# Substitutions in a nanobody against a Spiroplasma YlxR family protein

The target was a YlxR family protein from an unclassified Spiroplasma: MAKQKLVYRQCIVTKVVVLRSELIRVVKTKQEQVLVDLNYCLAGKGAYVKREVAIIEKMQKKQLLEKIFKTQIVDNIYLLLLKVVKEQEHSN

The starting binder was this nanobody, numbered sequentially along its chain: EVQLVESGGGVVQPGRSLRLSCAASGFTLRNHQMHWVRQAPGKGLEWIGWILVNDITQYNPSLKSLVTISRDDSTNTLYLQMNSLRAEDTAIYYCARGASFFDRAGLDYWGKGTLVTVSS

Structure prediction before any mutation:
């Protein structure tokens, strides 16, 4: 029986370990670009965050992506994360 | 049955523009996140970008000013507009559907691809 392996990751805001599917991945690629990785398929250093607006806003206020990736984060990444989370809430 | 069929590829001169189409059947394209991916000869897959249900997009930054993803709900078709084409843009271009079910990752359905050759 072929089934997807369960994968667990820690949310960088809450520090709680949960199923990866409950988290959105942000990746820093080899080209030093920071992207939202909706399907967990992009190569690079990953950071995972809960799919909740309040948690994304806290992450932005604390600049956690900047700290983790040690790079400047383009403002649209946090805005994009918020839009993605809001869209997924409506799809559920 | 879910199917994705790319079209619009061919030989094009450098500096020109080209629009690729991806006709979707077996599902409503608007209800899914959709991706474009390409593979140059002898290279690995390179992600181009995605588009969400609400038309929010993200592009590979190395291609951002050169590509635009859009779709037409009335024809259930996804588009990739490519501008200022260069020889390095020669590749097989695929459209793909993002997995939307719990605990699935990656891209679950792919088209057969359409070849774009940029040559003078």
């Amino acid at each position: 029986m072929a089934k997807q392996k369960l994968v667990y990751r820690q949310c960088i805001v809450t520090k709680v370990v949960v199923l990866r599917s409950e988290l959105i991945r942000v990746v820093k690629t080899k080209q030093e670009q920071v992207l939202v990785d909706l399907n967990y398929c992009l190569a690079g250093k990953g950071a995972y965050v809960k799919r909740e607006v309040a948690i994304i806003e806290k992450m932005q206020k604390k600049q956690l992506l900047e700290k983790i990736f040690k790079t400047q984060i383009v403002d649209n990444i946090y805005l994009l994360l918020l839009k993605v989370v809001k869209e997924q809430e409506h799809s559920n | 049955e879910v199917q994705l069929v790319e079209s619009g590829g061919g030989v094009v001169q450098p500096g020109r523009s080209l629009r690729l189409s991806c006709a979707a059947s077996g599902f409503t394209l608007r209800n899914h996140q959709m991706h474009w991916v390409r593979q140059a000869p002898g290279k690995g897959l390179e992600w181009i970008g995605w588009i969400l249900v609400n038309d929010i997009t993200q592009y590979n930054p190395s291609l951002k000013s050169l590509v635009t993803i859009s779709r037409d709900d009335s024809t259930n078709t996804l588009y990739l507009q490519m501008n200022s084409l260069r020889a390095e843009d020669t590749a097989i271009y695929y459209c793909a559907r993002g997995a939307s079910f719990f605990d699935r990752a990656g891209l679950d359905y792919w088209g057969k691809g359409t070849l774009v050759t940029v040559s003078s």

All structures and effects on binding were a prediction model's estimates, presumably reasonable but never measured.

## R104I

We begin in the binder's CDR3, where R104 became isoleucine. The starting design had no reliable placement on the target, so the arginine's partners were unknown. With this substitution, the binder was predicted to bind worse. Its placement stayed uncertain, leaving no contacts to explain why, and R104 was kept.

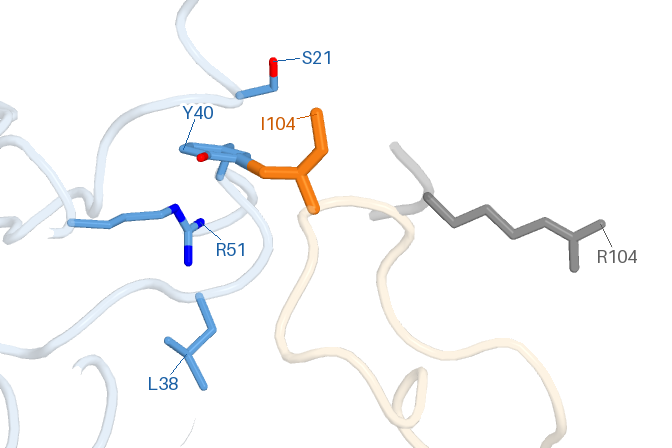
R104I near target S21, L38, Y40 and R51 (blue), with the old side chain gray, the new one orange and the old binder laid onto the new pose. Throughout, dashed lines are the polar contacts of just the one model drawn; a bond that most other predictions lack is treated as absent in the text.

## G98H

Next, G98 in CDR3, also without known partners, became histidine. This variant was predicted to bind less avidly than the parent sequence, meaning the best design so far. It could not be placed reliably either, and the glycine stayed.

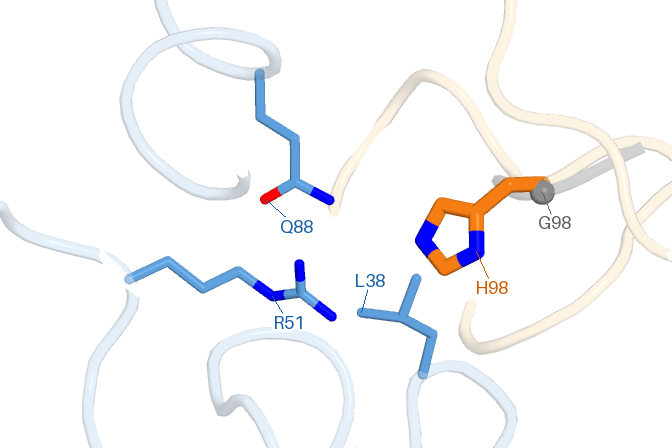
G98H with target L38, R51 and Q88, the old binder laid onto the new pose.

## G106L

Another CDR3 glycine with unknown contacts, G106, became leucine. The predicted change in binding was a decrease. No dependable complex emerged to show the cause, and the substitution was dropped.

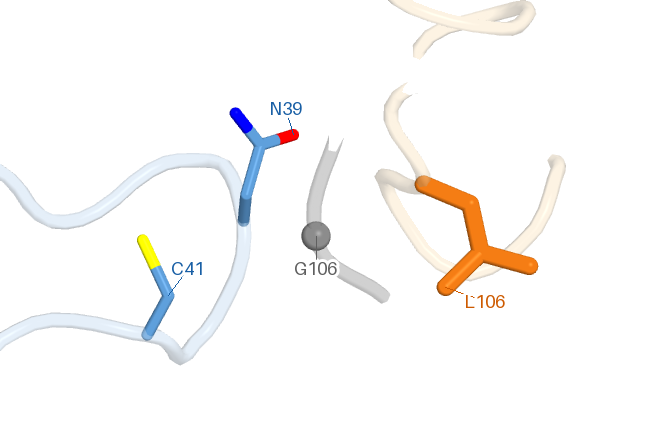
G106L with target N39 and C41.

## A99T

A99, in the same unplaced loop, became the larger, branched threonine. The variant bound worse in the prediction. Its position on the target was again too uncertain to interpret, so the starting design remained the parent sequence.

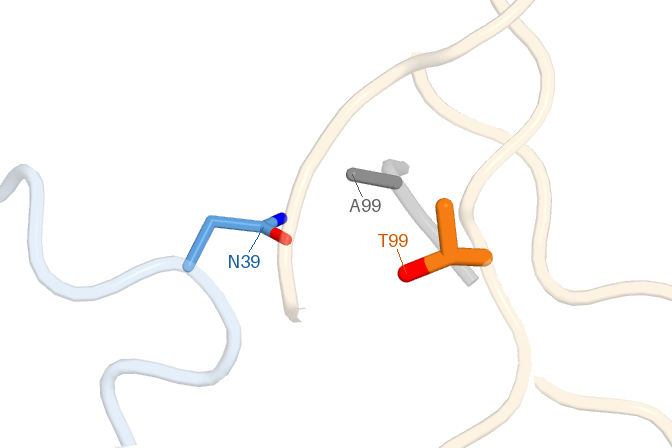
A99T with target N39.

## V53S

Over in CDR2, V53, which had no assignable contacts, became serine. With this substitution, the binder was expected to bind better. The complex was now modelled with confidence, and S53 formed a hydrogen bond to target E87. A hydroxyl probably suited that carboxylate better than valine's methyl groups had. V53S entered the parent sequence.

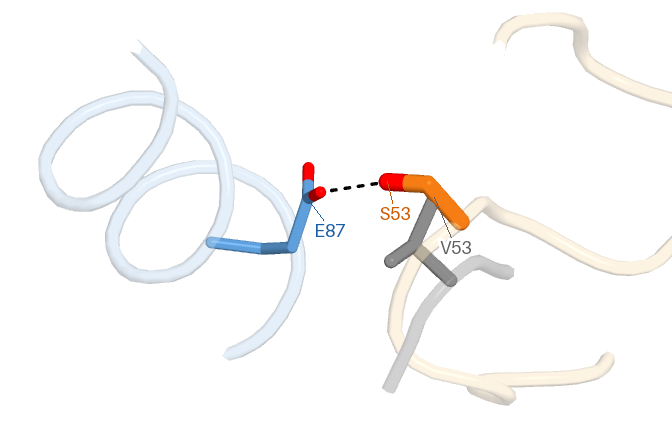
V53S with target E87.

## A105F

A105 in CDR3 grazed target R20, N39 and Y40, and was replaced by phenylalanine. This variant was expected to bind less avidly than the parent sequence. The binder lost its well-defined placement, perhaps because the ring could not fit where a methyl group had sat. Alanine was retained.

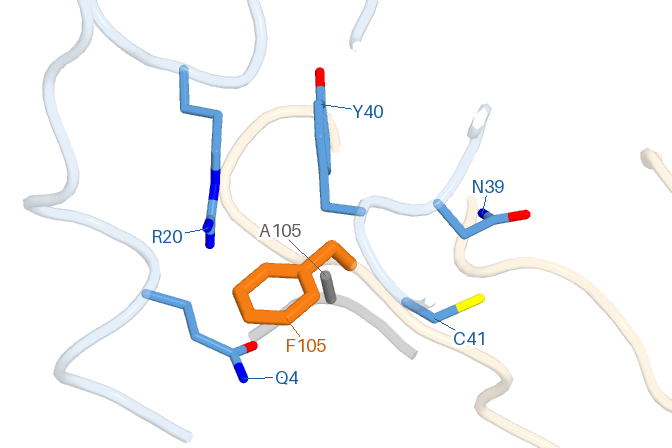
A105F with target Q4, R20, N39, Y40 and C41.

## N54G

N54 in CDR2, which rested against target E87, became glycine. The computed change in binding was an increase. G54 only brushed E87, but binder I56 now packed against that glutamate. A smaller, more flexible residue may have let the loop settle differently around it. N54G was carried forward with V53S.

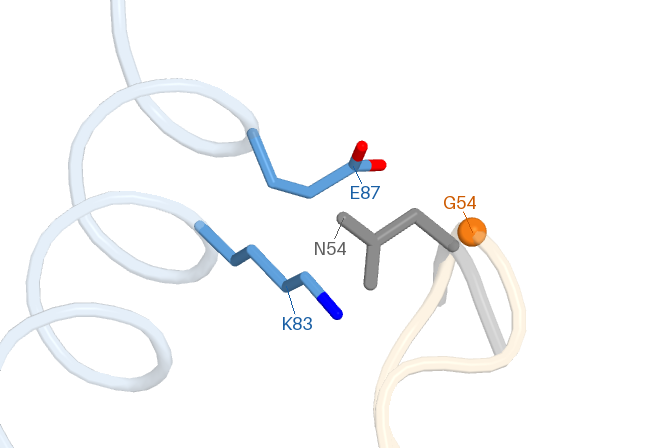
N54G with target K83 and E87.

## W50M

W50 in CDR2 hydrogen-bonded to the backbone of target V36 and lay against V36, L38 and L80. Methionine took its place. The variant was predicted to bind far worse, and it could no longer be positioned with confidence. Although hydrophobic, methionine lacks both the broad ring and its NH donor, and their loss was the likely cause. Tryptophan stayed.

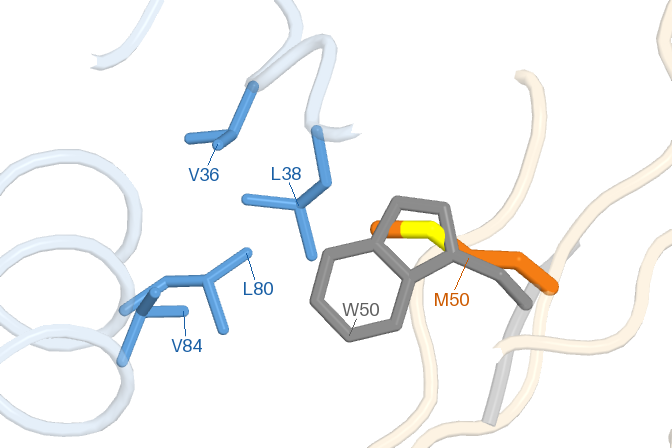
W50M with target V36, L38, L80 and V84.

## F102E

F102 in CDR3, which packed against target S21 and R51, became glutamate. With this substitution, the binder was predicted to bind far better. Yet E102 made only glancing contact with target Q4 and S21, which did not explain the gain. Its negative charge may have suited a target rich in lysine and arginine, even without a salt bridge. F102E joined the parent sequence.

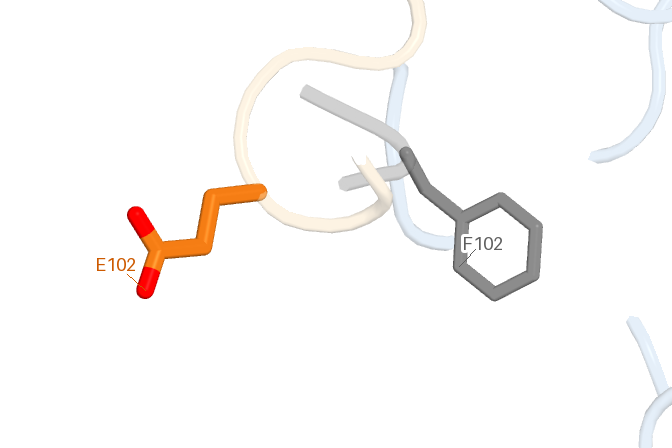
F102E, the old binder laid onto the new pose, with no target residue close enough to draw.

## G106S

Binder G106, whose backbone now hydrogen-bonded to the backbone of target N39, became serine. This variant was predicted to bind far less avidly than the parent sequence. The hydrogen bond disappeared, and S106 hardly touched N39. Since leucine had also fared worse here, the loop probably needed glycine's small size or backbone freedom. G106 was kept.

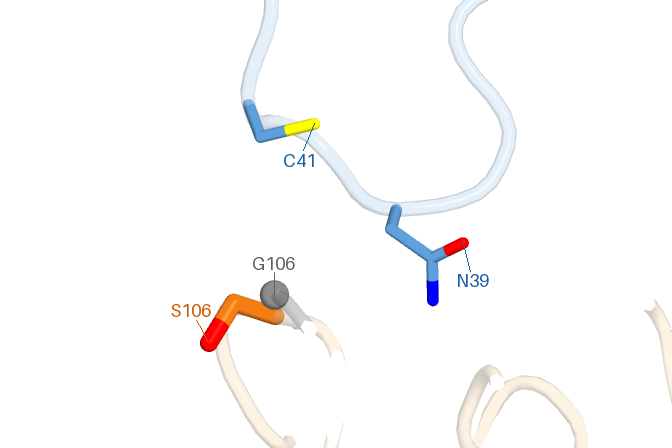
G106S with target N39 and C41.

## G98T

Binder G98, now in light contact with target N39, became threonine. The predicted change in binding was a large decrease. T98 packed against N39, and binder L52 gained contact with target L38. However, binder W50 lost its packing with target L80, and binder G106 lost its hydrogen bond to N39. The added bulk apparently shifted the interface at the expense of more valuable contacts, and the variant was set aside.

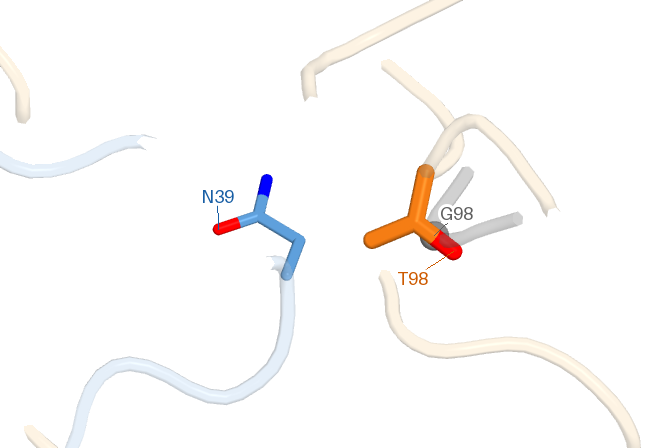
G98T with target N39.

## H32Y

In CDR1, H32 had no consistent contact with the target and was changed to tyrosine. The variant was modelled as binding about as well as the parent sequence. Y32 found no steady partner either, which probably explained the indifference. The substitution was not carried forward.

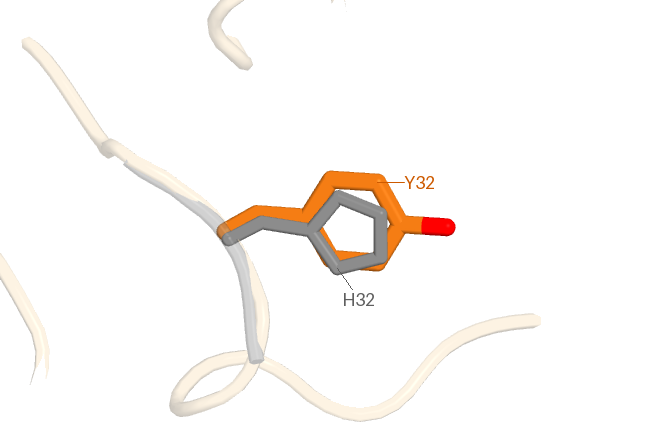
H32Y, with no target residue close enough to draw.

## D103S

D103 in CDR3, which skimmed target S21 and Y40, became serine. With this substitution, the binder was expected to bind about equally well. S103 made the same faint contacts, suggesting that this particular carboxylate contributed little. The parent sequence kept D103.

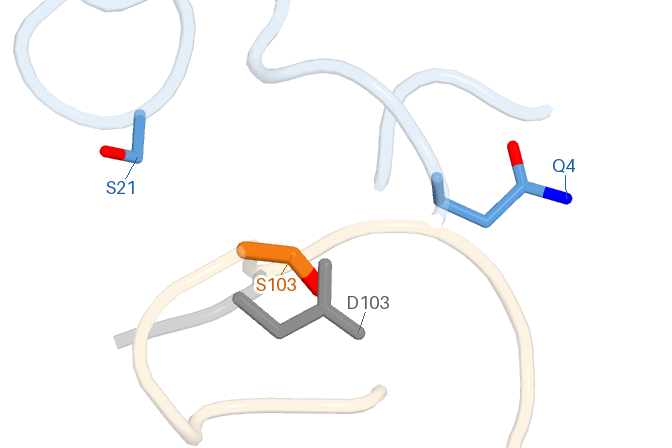
D103S with target Q4 and S21.

## G98F

Binder G98, still just touching target N39, was changed to phenylalanine. This variant was expected to bind far less avidly than the parent sequence, and it had no trustworthy placement. Histidine, threonine and phenylalanine had all fared worse than glycine, suggesting little room for a side chain. G98 stayed.

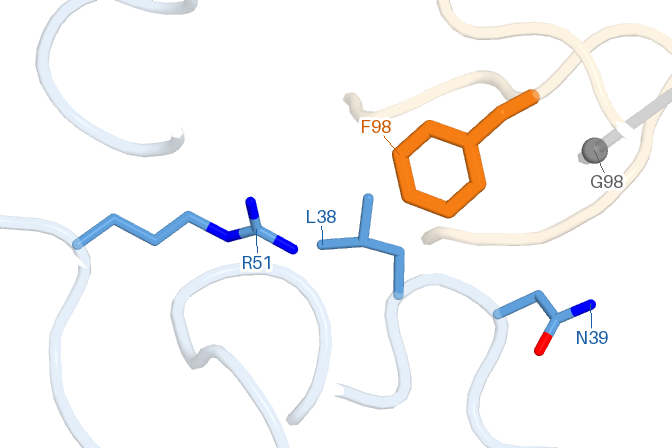
G98F with target L38, N39 and R51.

## E102Q

Binder E102, lightly touching target Q4 and S21, became glutamine, which is similar in shape but neutral. The computed change in binding was a decrease. Q102 held no steady contact with the target. Glutamate's advantage over both glutamine and phenylalanine pointed to a role for its charge, and it was retained.

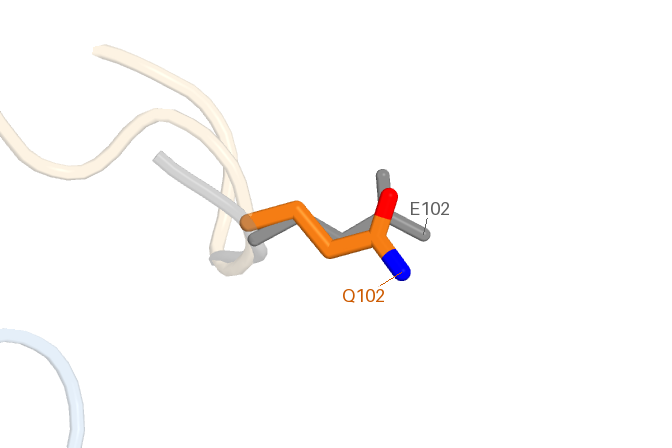
E102Q, with no target residue close enough to draw.

## F101L

F101 in CDR3, which had no stable partner on the target, became leucine. The variant bound about as well in the prediction. L101 likewise made no lasting contact, so the ring seemed dispensable at the interface. The parent sequence was left unchanged.

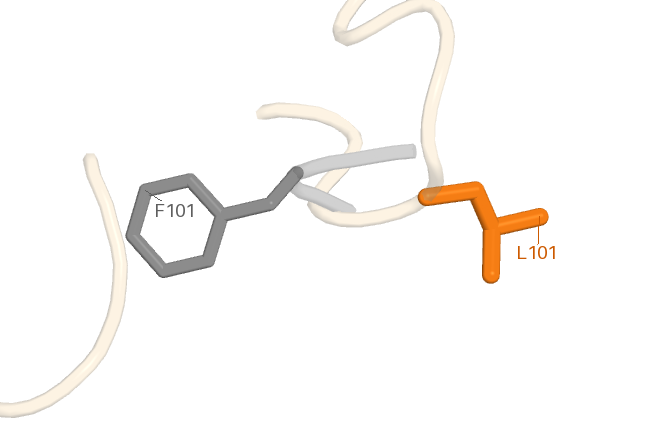
F101L, the old binder laid onto the new pose, with no target residue close enough to draw.

## V53S, N54G and F102E together

The best design overall carried V53S, N54G and F102E. It had a confidently modelled interface and was predicted to bind far better than the start.

Its sequence was: EVQLVESGGGVVQPGRSLRLSCAASGFTLRNHQMHWVRQAPGKGLEWIGWILSGDITQYNPSLKSLVTISRDDSTNTLYLQMNSLRAEDTAIYYCARGASFEDRAGLDYWGKGTLVTVSS

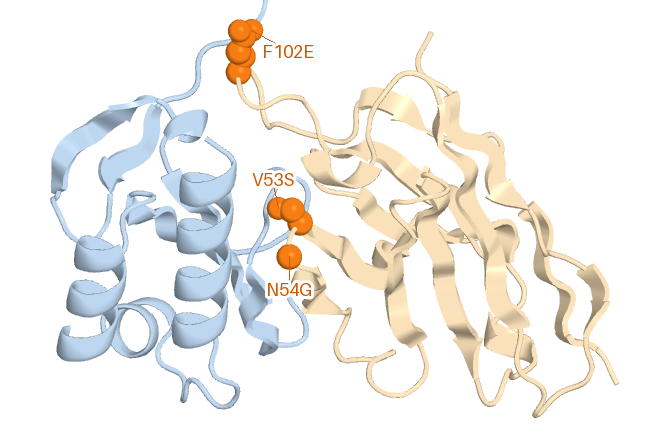
The whole final complex, with the target pale blue, the binder pale orange and the V53S, N54G and F102E positions as orange spheres.

So what did this target want from a binder? First, the predictions favored broad side chains over its hydrophobic surface. Binder W50 covered target V36, L38 and L80 while hydrogen-bonding to the V36 backbone. Binder Q58 bonded to that backbone too and lay against target L35, V36 and L80. Binder Q33 met target L38, while in the framework W47 met target L35 and L42, and P61 met target Q33 and L35. Of these binder residues, only W50 was tested.

Second, around the target helix bearing E87, they favored a small hydrogen-bonding residue at binder position 53 and glycine at 54. On either side, binder L52 and I56 packed against target V84 and E87, with I56 also reaching K83.

Third, they favored a close backbone approach to target N39, with glycine at binder positions 98 and 106 and alanine at 99 and 105. N39 formed hydrogen bonds with binder H35 and the backbones of R104 and G106, and binder L107 rested against it. Arginine was preferred to isoleucine at 104, where it bonded to the backbone of target S21 and packed against S21, Y40 and R51, despite R51's like charge. Glutamate was preferred at 102, possibly for longer-range attraction.

Binder positions 32, 101 and 103 each tolerated the one substitution tried. What the predictions disfavored was adding bulk near target N39, giving up the binder's W50 ring, or replacing its charged residues at 102 and 104 with neutral ones.